# Fitting a minibinder to a DUF3010 domain-containing protein

How does a small protein grip a surface where charges, greasy side chains and exposed backbone lie side by side? This site on a DUF3010 domain-containing protein from Gammaproteobacteria poses that problem across helices, strands and loops. A binder has to cover nonpolar groups while offering partners to the polar ones it takes away from water.

The target sequence is: MKICGVNLTEYDANICLLDSENRRFTIPDCRVRKLTLPKDHSREDLQKFQFTFAKLMEDYKVTKVAISERMRNGKFAGSAISFKLESAIQLIADMNIEVVVLSPAQIKSALKESSMPISFRDTELKKFQESALTVAYAAHIIK

The starting binder, a helical protein of 91 residues, is: PDKELDEKLDAMFDKLGEIQDDEFLEKIMEFALENVEKLEKSSYATFYLSEILGDDKEAREIVDEMKDAKTLEEYKKALERLYEFVKKYSQ

Co-folded model of the target and the binder:
């Protein structure tokens, strides 16, 4: 089962695929590390982002997308643009793709139940993908 | 690892998710600093702060320093810097 973890930062959907088979976790070879919305994005740019994201999930046979939750208020809330990206992912019409949003508490609870067998330092992932890896793992643990 | 302190920290971050108050985030960070020796960097404080502050470039840099810290002193210094950063924006 392949899950795509997502961490949203301003105009970027940072992603990491995580495959679990027989309790073995592997990171599929995926050259796409993030999808970026242009700063002066149009409706067509949002539609292209959504289509590109959905196509990527289809190509890698991902059945679940897990998005790390951000705060909605205060000076450290997620940007308005990042919530546009979240909505675009949540609205993907393909009913074979489940989309969940996981709170920090849910992710921490999963990590406490089962520690990650993959050390981020041993991966070839970029630093901006670490949160995406973690939420993908949490989504594999949460029943 | 101090289970009671870890559970209290978790509850404070859960409450932050409901209140979303910058002053309350300051209080959480004060609590973490006061207990840094007992919480260790593996007590999930670094994880929570990374998830909450991840959009801010300056905060992300400090969080990365916390993750890479090799000693308690390095970790405490980074946490103090992050606390001062948060205080600047909550005023």
């Amino acid at each position: 089962m392949k899950i795509c973890g997502v961490n949203l930062t301003e105009y970027d959907a940072n992603i990491c695929l995580l495959d679990s088979e027989n309790r073995r976790f592997t990171i599929p070879d995926c050259r796409v590390r993030k999808l970026t919305l242009p700063k002066d994005h149009s409706r067509e740019d949002l539609q292209k982002f959504q289509f590109t994201f959905a196509k990527l999930m289809e190509d890698y046979k991902v059945t679940k997308v897990a998005i790390s939750e951000r705060m909605r208020n205060g000076k450290f809330a997620g940007s308005a643009i990042s919530f546009k990206l979240e909505s675009a992912i949540q609205l993907i019409a393909d009913m074979n793709i489940e989309v969940v949003v996981l709170s920090p508490a849910q992710i921490k609870s999963a990590l406490k139940e089962s520690s990650m067998p993959i050390s981020f330092r041993d991966t070839e992932l970029k630093k901006f993908q670490e949160s995406a890896l973690t939420v993908a793992y949490a989504a594999h643990i949460i029943k | 690892p101090d289970k009671e302190l870890d559970e209290k920290l978790d509850a404070m971050f859960d409450k932050l998710g409901e209140i979303q108050d910058d002053e309350f985030l300051e209080k959480i960070m004060e609590f973490a600093l006061e207990n840094v020796e007992k919480l260790e960097k593996s007590s999930y404080a670094t994880f929570y702060l990374s998830e909450i502050l991840g959009d801010d470039k300056e905060a992300r840099e400090i969080v990365d320093e916390m993750k890479d810290a090799k000693t308690l002193e390095e970790y405490k210094k980074a946490l103090e810097r992050l606390y001062e950063f948060v205080k600047k924006y909550s005023q």

All structures and outcomes here are computed predictions, not laboratory measurements. Each mutant is made from the best design so far and compared with it.

## 1. G54A and D56H

Is the G54A, D56H mutant worse at binding than the starting design? No, it is predicted to be better, and both replacements are carried forward.

Both sit in the binder's loop after helix 3. Asp56 has no lasting contact, whereas His56 rests against target Phe76. Ala54, like the glycine, only grazes the target. The new contact between rings is a plausible cause, though neither replacement is tested alone.

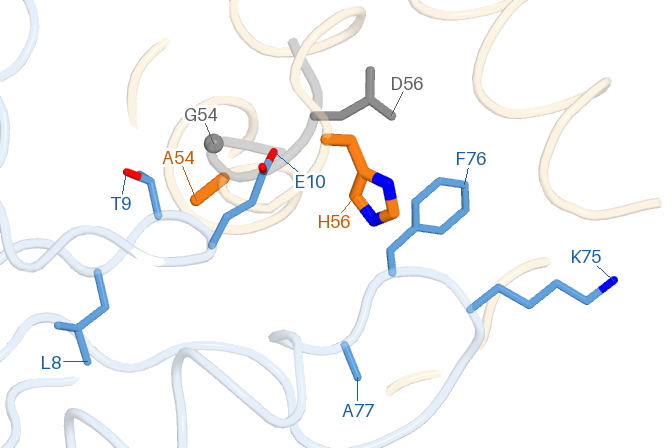
G54A and D56H near target Leu8, Thr9 and Phe76, with old side chains gray, new ones orange and target residues blue. The close-ups each come from a single predicted structure, whose polar contacts are dashed; the text counts only contacts that most of the models share.

## 2. D10W, K57R and D68Y

Do D10W, K57R and D68Y raise binding? They don't; predicted binding falls.

In binder helix 1, Trp10 still touches target Lys108 but lacks the aspartate's salt bridges to Lys108 and Lys112. In helix 4, Tyr68 trades a salt bridge with target Lys127 for a hydrogen bond to Glu130, while Arg57 finds no lasting partner. Removing acids that face lysines probably explains the decline.

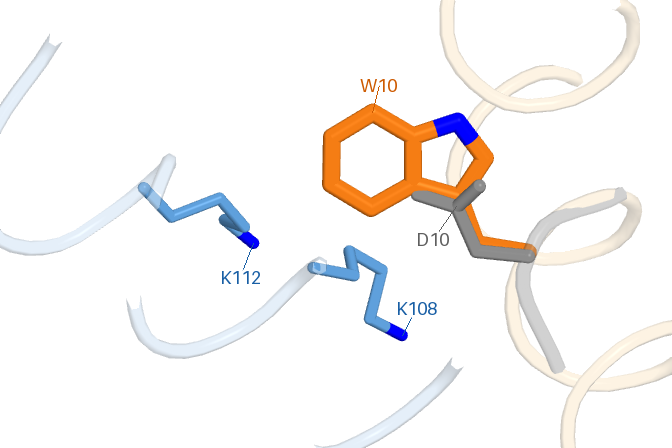
D10W beside target Lys108 and Lys112.

## 3. F47A

What does F47A do to the binder's affinity? It lowers the predicted affinity.

Phe47, in binder helix 3, lies against target Pro104 and Ile107, and alanine is too short to reach them. Since this replacement comes alone, it is good evidence that covering this nonpolar patch matters.

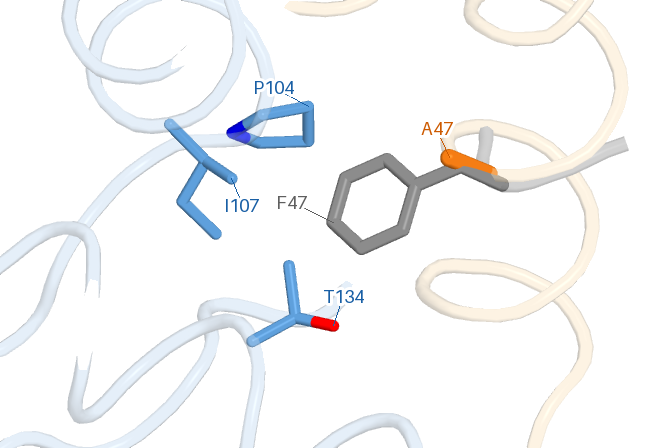
F47A with target Pro104, Ile107 and Thr134.

## 4. Y44T

Does Y44T sacrifice binding strength? No, predicted strength improves greatly, and Thr44 is kept.

Tyr44, also in binder helix 3, leans on target Lys108 and Lys112. Threonine stays against Lys108 and adds a hydrogen bond to it. A short side chain with its hydroxyl near the backbone seems to suit this lysine better than a bulky ring does.

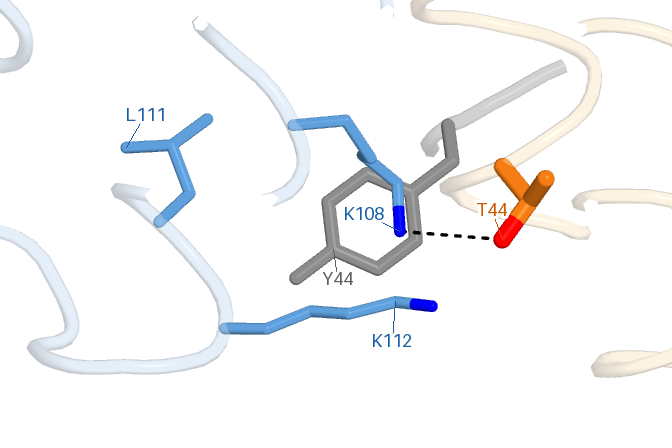
Y44T with target Lys108, Leu111 and Lys112.

## 5. L16F, D55G and Y89E

Does the L16F, D55G, Y89E mutant bind worse than the best design so far? Yes, it is predicted to.

The binder's loop residue Asp55 forms a salt bridge with target Arg70 and hydrogen bonds to Ser82 and the backbone of Glu10 and Ser79. Glycine loses these. In binder helix 5, Glu89 keeps target Phe76 but lets go of Lys75, while Phe16 in helix 1 meets target Met71 as leucine does. The stripped loop is the likeliest culprit.

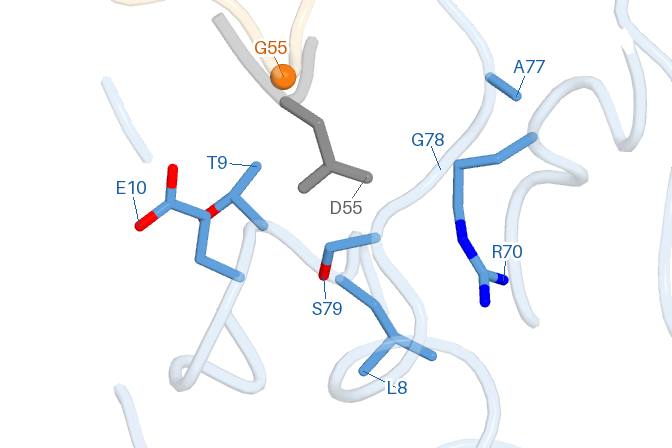
D55G among target Glu10, Arg70, Gly78 and Ser79.

## 6. Q20A, T44E and Y89E

Do Q20A, T44E and Y89E strengthen binding? They don't; modelled binding drops sharply.

Gln20, in the loop after binder helix 1, hydrogen bonds to target Asn73 and the backbone of Arg72 and Asn73. Alanine merely touches Asn73. Binder Glu44 swaps the hydrogen bond with target Lys108 for a salt bridge to Lys112, and Glu89 again loses target Lys75. The missing hydrogen bonds may well outweigh the new charge pair.

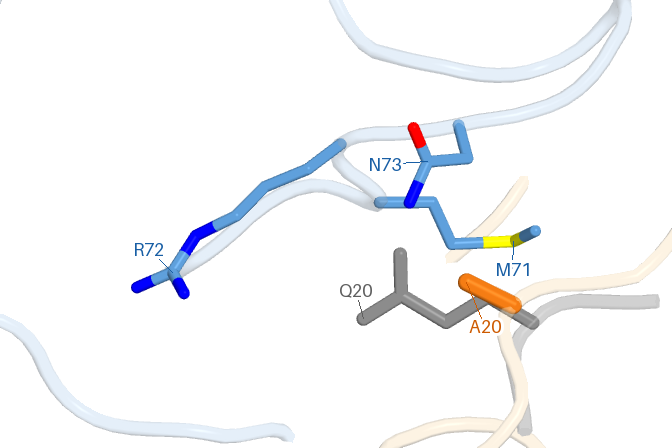
Q20A beside target Met71, Arg72 and Asn73.

## 7. Q20L and Y89I

What do Q20L and Y89I do to affinity? They lower it greatly in the prediction.

Binder Leu20 touches target Met71, but its side chain cannot hydrogen bond. Binder Ile89 keeps contact with target Lys75 and Phe76 and even adds a backbone hydrogen bond to Lys75. Suspicion therefore falls on position 20, where similar bulk seems no substitute for an amide.

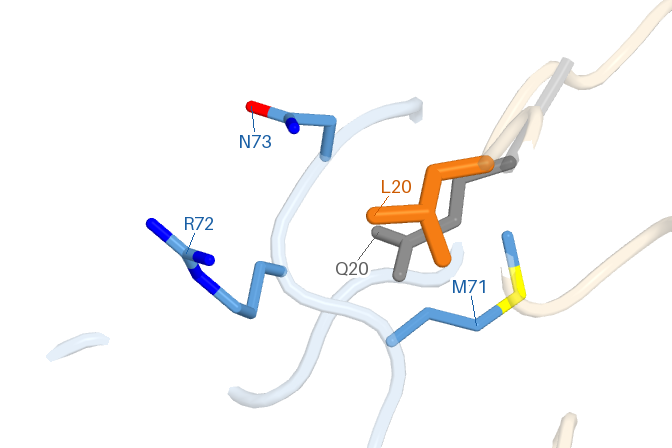
Q20L beside target Met71, Arg72 and Asn73.

## 8. E7D and Y89A

Do E7D and Y89A cost binding strength? No, predicted strength is about the same, and the best design so far stays unchanged.

Position 7, in binder helix 1, does not engage the target with either acid. Binder Ala89 gives up target Lys75 but still meets Phe76, which suggests that the tyrosine ring is dispensable.

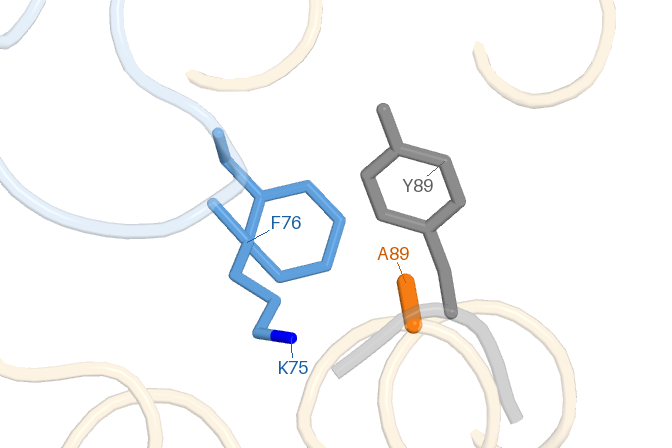
Y89A with target Lys75 and Phe76.

## 9. L25Y and D68W

Is the L25Y, D68W mutant a weaker binder than the best design so far? Yes, it is expected to be weaker.

In binder helix 2, Tyr25 touches target Phe76 just as leucine does. Binder Trp68 abandons the salt bridge to target Lys127 and lies against Arg121. As in the second mutant, an aromatic at 68 accompanies a decline, though a poorer fit at 25 could contribute.

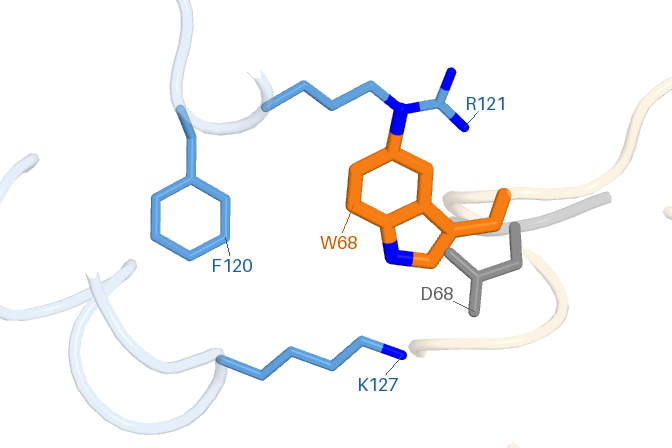
D68W with target Phe120, Arg121 and Lys127.

## 10. D55N

Does D55N raise binding? It doesn't; computed binding is essentially flat, so Asp55 stays.

Binder Asn55 keeps the hydrogen bond to the backbone of target Glu10 and rests on Thr9, but loses the links to Arg70, Ser79 and Ser82. The charge thus appears optional. What glycine lacks here may simply be a short polar side chain that reaches the target's backbone.

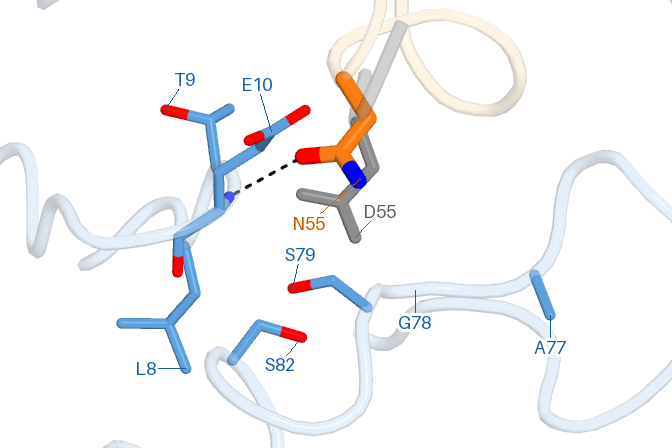
D55N among target Thr9, Glu10, Ser79 and Ser82.

## 11. D10N, L25E and Q91V

How do D10N, L25E and Q91V affect affinity? Predicted affinity falls steeply.

This mutant cannot be placed reliably on the target, so only the old contacts offer clues. Binder Asn10 removes the charge that pairs with target Lys108 and Lys112, and Glu25 puts a charge where leucine meets target Phe76. Either could hurt. The binder's terminal Gln91 only brushes target Lys75 and seems less important.

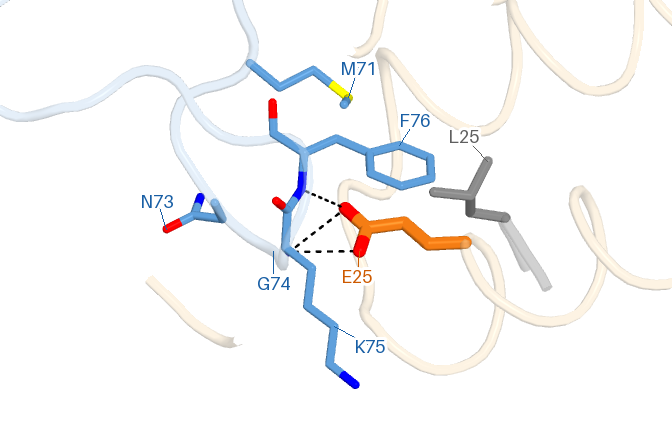
L25E near target Met71, Lys75 and Phe76.

## 12. L25P, E51R and R60E

Do L25P, E51R and R60E sacrifice binding strength? Yes, a great deal of predicted strength is lost.

The contacts explain this poorly. Binder Pro25 still meets target Phe76, and Arg51 in helix 3 adds hydrogen bonds to target Asn7 and Ser68. Against that, Glu60 in helix 4 loosens from target Thr9, and binder Gln20 loses a hydrogen bond to target Asn73. Proline might distort helix 2, or the charge reversals might be unfavorable.

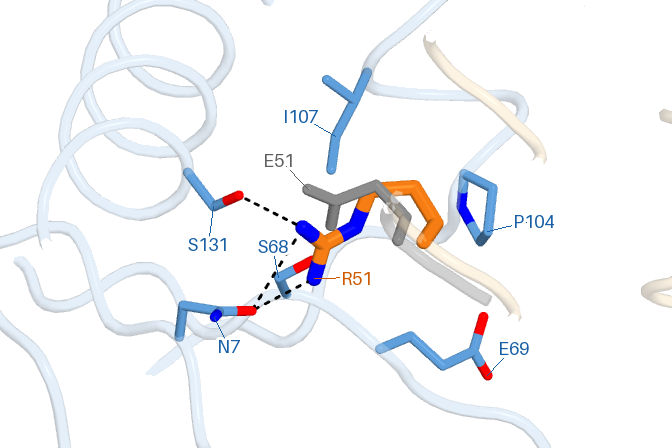
E51R with target Asn7, Ser68, Pro104 and Ser131.

## 13. D14V, E26I and Y89A

Is the D14V, E26I, Y89A mutant worse at binding than the best design so far? No, it is predicted to be better, and all three replacements are carried forward.

In binder helix 1, Val14 settles onto target Ala105, which aspartate only skims. Ile26 in helix 2 makes no lasting contact, and Ala89 keeps target Phe76. Binder His56 also gains hydrogen bonds to the backbone of target Phe76 and Ala77. Since Y89A changes little in the eighth mutant, the nonpolar match at 14 is an attractive but unproven explanation.

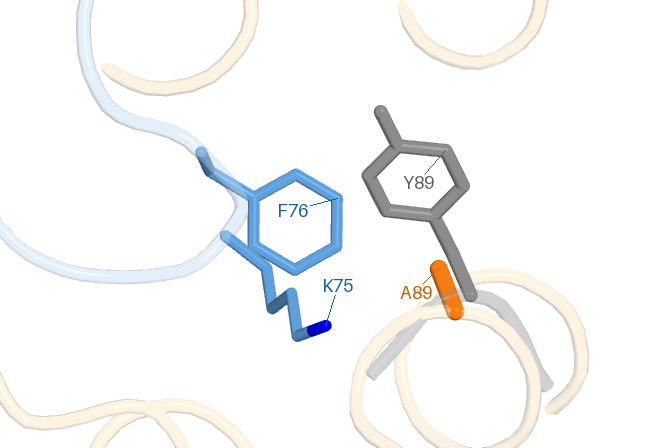
Y89A beside target Lys75 and Phe76.

## 14. Y48D and E51I

Do Y48D and E51I improve binding? They don't; predicted binding is far weaker.

Tyr48, in binder helix 3, covers target Pro104 and Lys108, whereas aspartate offers only a salt bridge to Lys108. Binder Ile51 touches target Ser68 but loses Pro104 and the hydrogen bond to Ser131. Neighboring binder Phe47 also slips off target Pro104 and Lys108, so uncovering the proline patch probably does the harm.

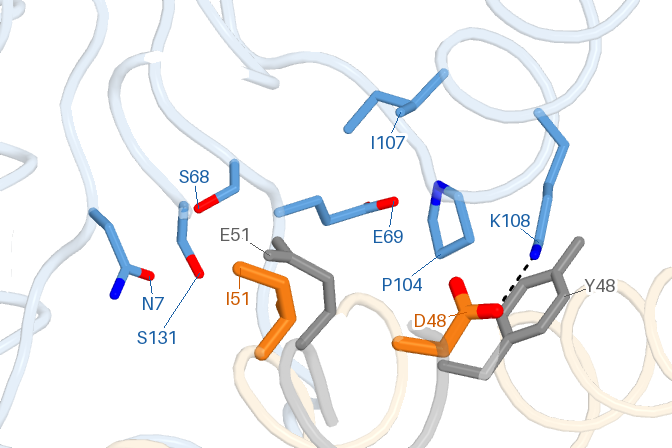
Y48D and E51I with target Ser68, Pro104, Lys108 and Ser131.

## 15. E51K, D55G and H56N

What do E51K, D55G and H56N do to affinity? They lower the computed affinity.

Despite its reversed charge, binder Lys51 keeps the contacts with target Pro104 and Ser131. The binder's loop changes more: Gly55 disengages, and Asn56 still touches target Phe76 but lacks histidine's hydrogen bonds to the target backbone. The loop is the more likely source of the loss.

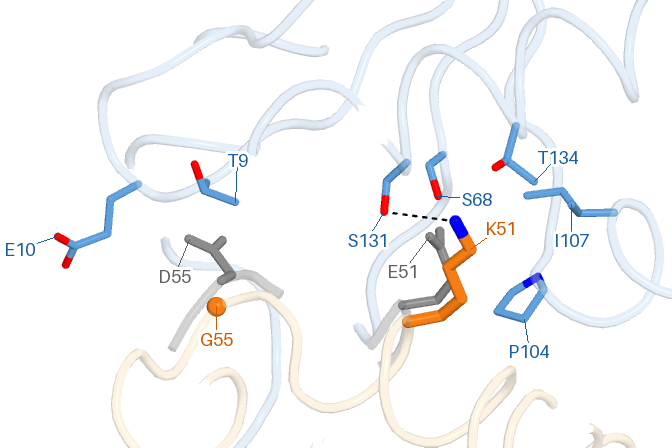
D55G and E51K with target Thr9, Glu10, Pro104 and Ser131.

## 16. E51L and I52V

Do E51L and I52V give up binding strength? No, modelled strength is preserved, though neither replacement is kept.

In binder helix 3, Leu51 stays on target Pro104 without the hydrogen bond to Ser131, and Val52 still reaches target Met71. Covering the proline may matter more at position 51 than that hydrogen bond does.

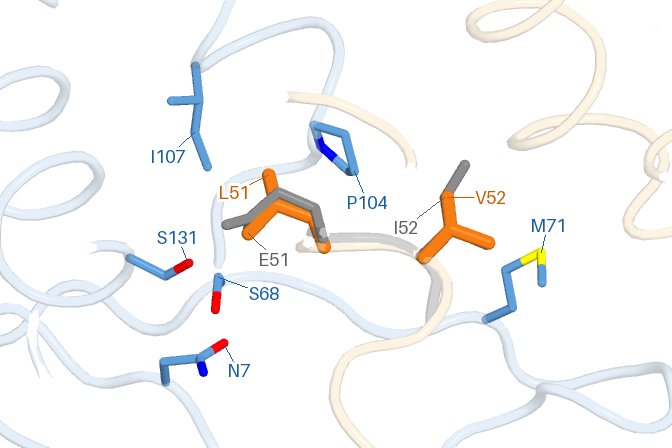
E51L and I52V with target Met71, Pro104 and Ser131.

## 17. D22E and K57V

Does the D22E, K57V mutant bind less well than the best design so far? Yes, its predicted binding is weaker.

Asp22, in binder helix 2, nestles against target Gly74 and Lys75 and hydrogen bonds to the Lys75 backbone. The longer glutamate keeps that bond but shifts from Gly74 toward Phe76. Binder Val57 loses a faint contact with target Glu10. Either the extra length at 22 or the lost positive charge at 57 could be responsible.

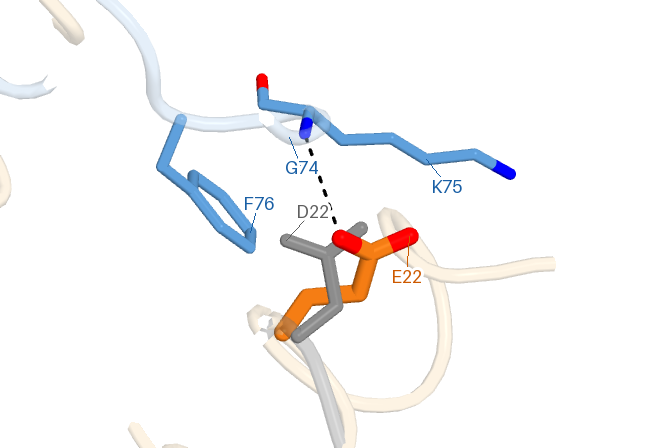
D22E beside target Gly74, Lys75 and Phe76.

## 18. K67V and A89L

Do K67V and A89L raise binding? They don't; they are predicted to lower it.

Lys67, in binder helix 4, forms a salt bridge with target Glu130 that valine cannot make. Binder Leu89 meets target Phe76 as alanine does, gaining no new partner. The broken charge pair is the simplest explanation, although binder His56 also loses its hydrogen bond to target Ala77.

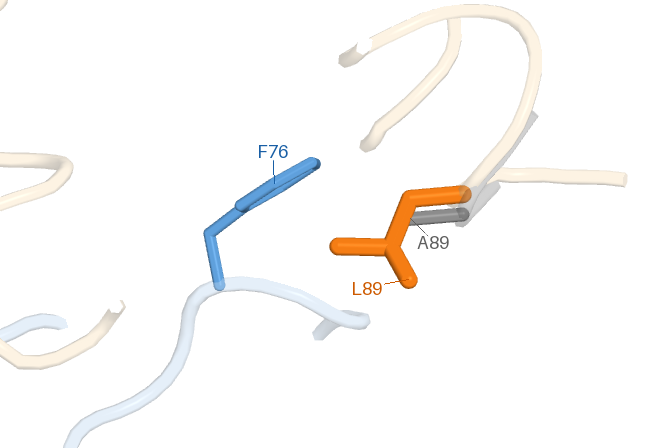
A89L beside target Phe76.

## 19. Q20K, Y48K and F85R

What happens to affinity with Q20K, Y48K and F85R? It is predicted to fall a long way.

No trustworthy arrangement of the complex emerges, so the new contacts are unknown. The binder loses the Gln20 amide, the Tyr48 ring and Phe85 in helix 5, which lightly touches target Phe76. Each becomes a positive side chain, which a site rich in lysine and arginine may repel.

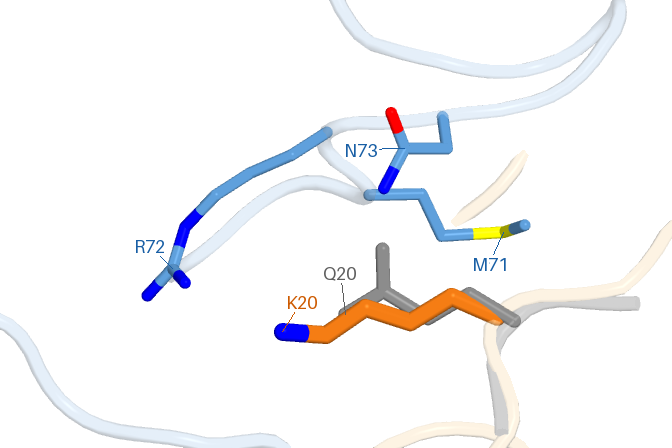
Q20K near target Met71, Arg72 and Asn73.

## What this target wants from a binder

The best design overall is the thirteenth mutant, which carries D14V, E26I, Y44T, G54A, D56H and Y89A. It is predicted to bind far better than the start, and its interface is modelled with confidence.

Its sequence is: PDKELDEKLDAMFVKLGEIQDDEFLIKIMEFALENVEKLEKSSTATFYLSEILADHKEAREIVDEMKDAKTLEEYKKALERLYEFVKKASQ

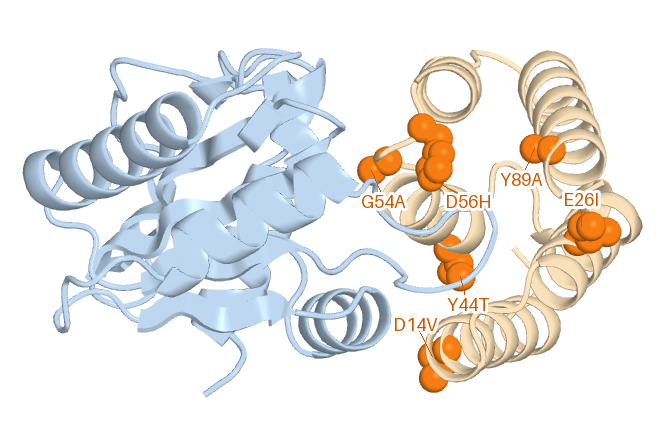
The final complex, with the target pale blue, the binder pale orange and side chains that differ from the start as orange spheres.

The clearest preferences come from single replacements in binder helix 3. The predictions favor a large nonpolar side chain like Phe47 over target Pro104 and Ile107, and a small hydrogen-bonding one like Thr44 beside target Lys108. Combined replacements suggest keeping binder Tyr48 on the same patch and Val14 against target Ala105.

Along the target's loops, the predictions favor polar side chains that reach backbone: binder Gln20, Asp22, His56 and either aspartate or asparagine at 55. Nonpolar binder residues accompany them, with Leu25, Leu53 and Val86 around target Phe76, and isoleucine or valine at 52 on target Met71. Alanine is enough at binder position 89, and leucine appears tolerated at 51.

The favored designs also pair charges: binder Asp10 with target Lys108 and Lys112, binder Lys67 with target Glu130, and binder Asp68 with target Lys127. On the evidence of grouped replacements, the predictions argue against breaking those pairs, removing the amide at 20, placing glycine at 55, or putting a charge at 25 or 48 or a proline at 25.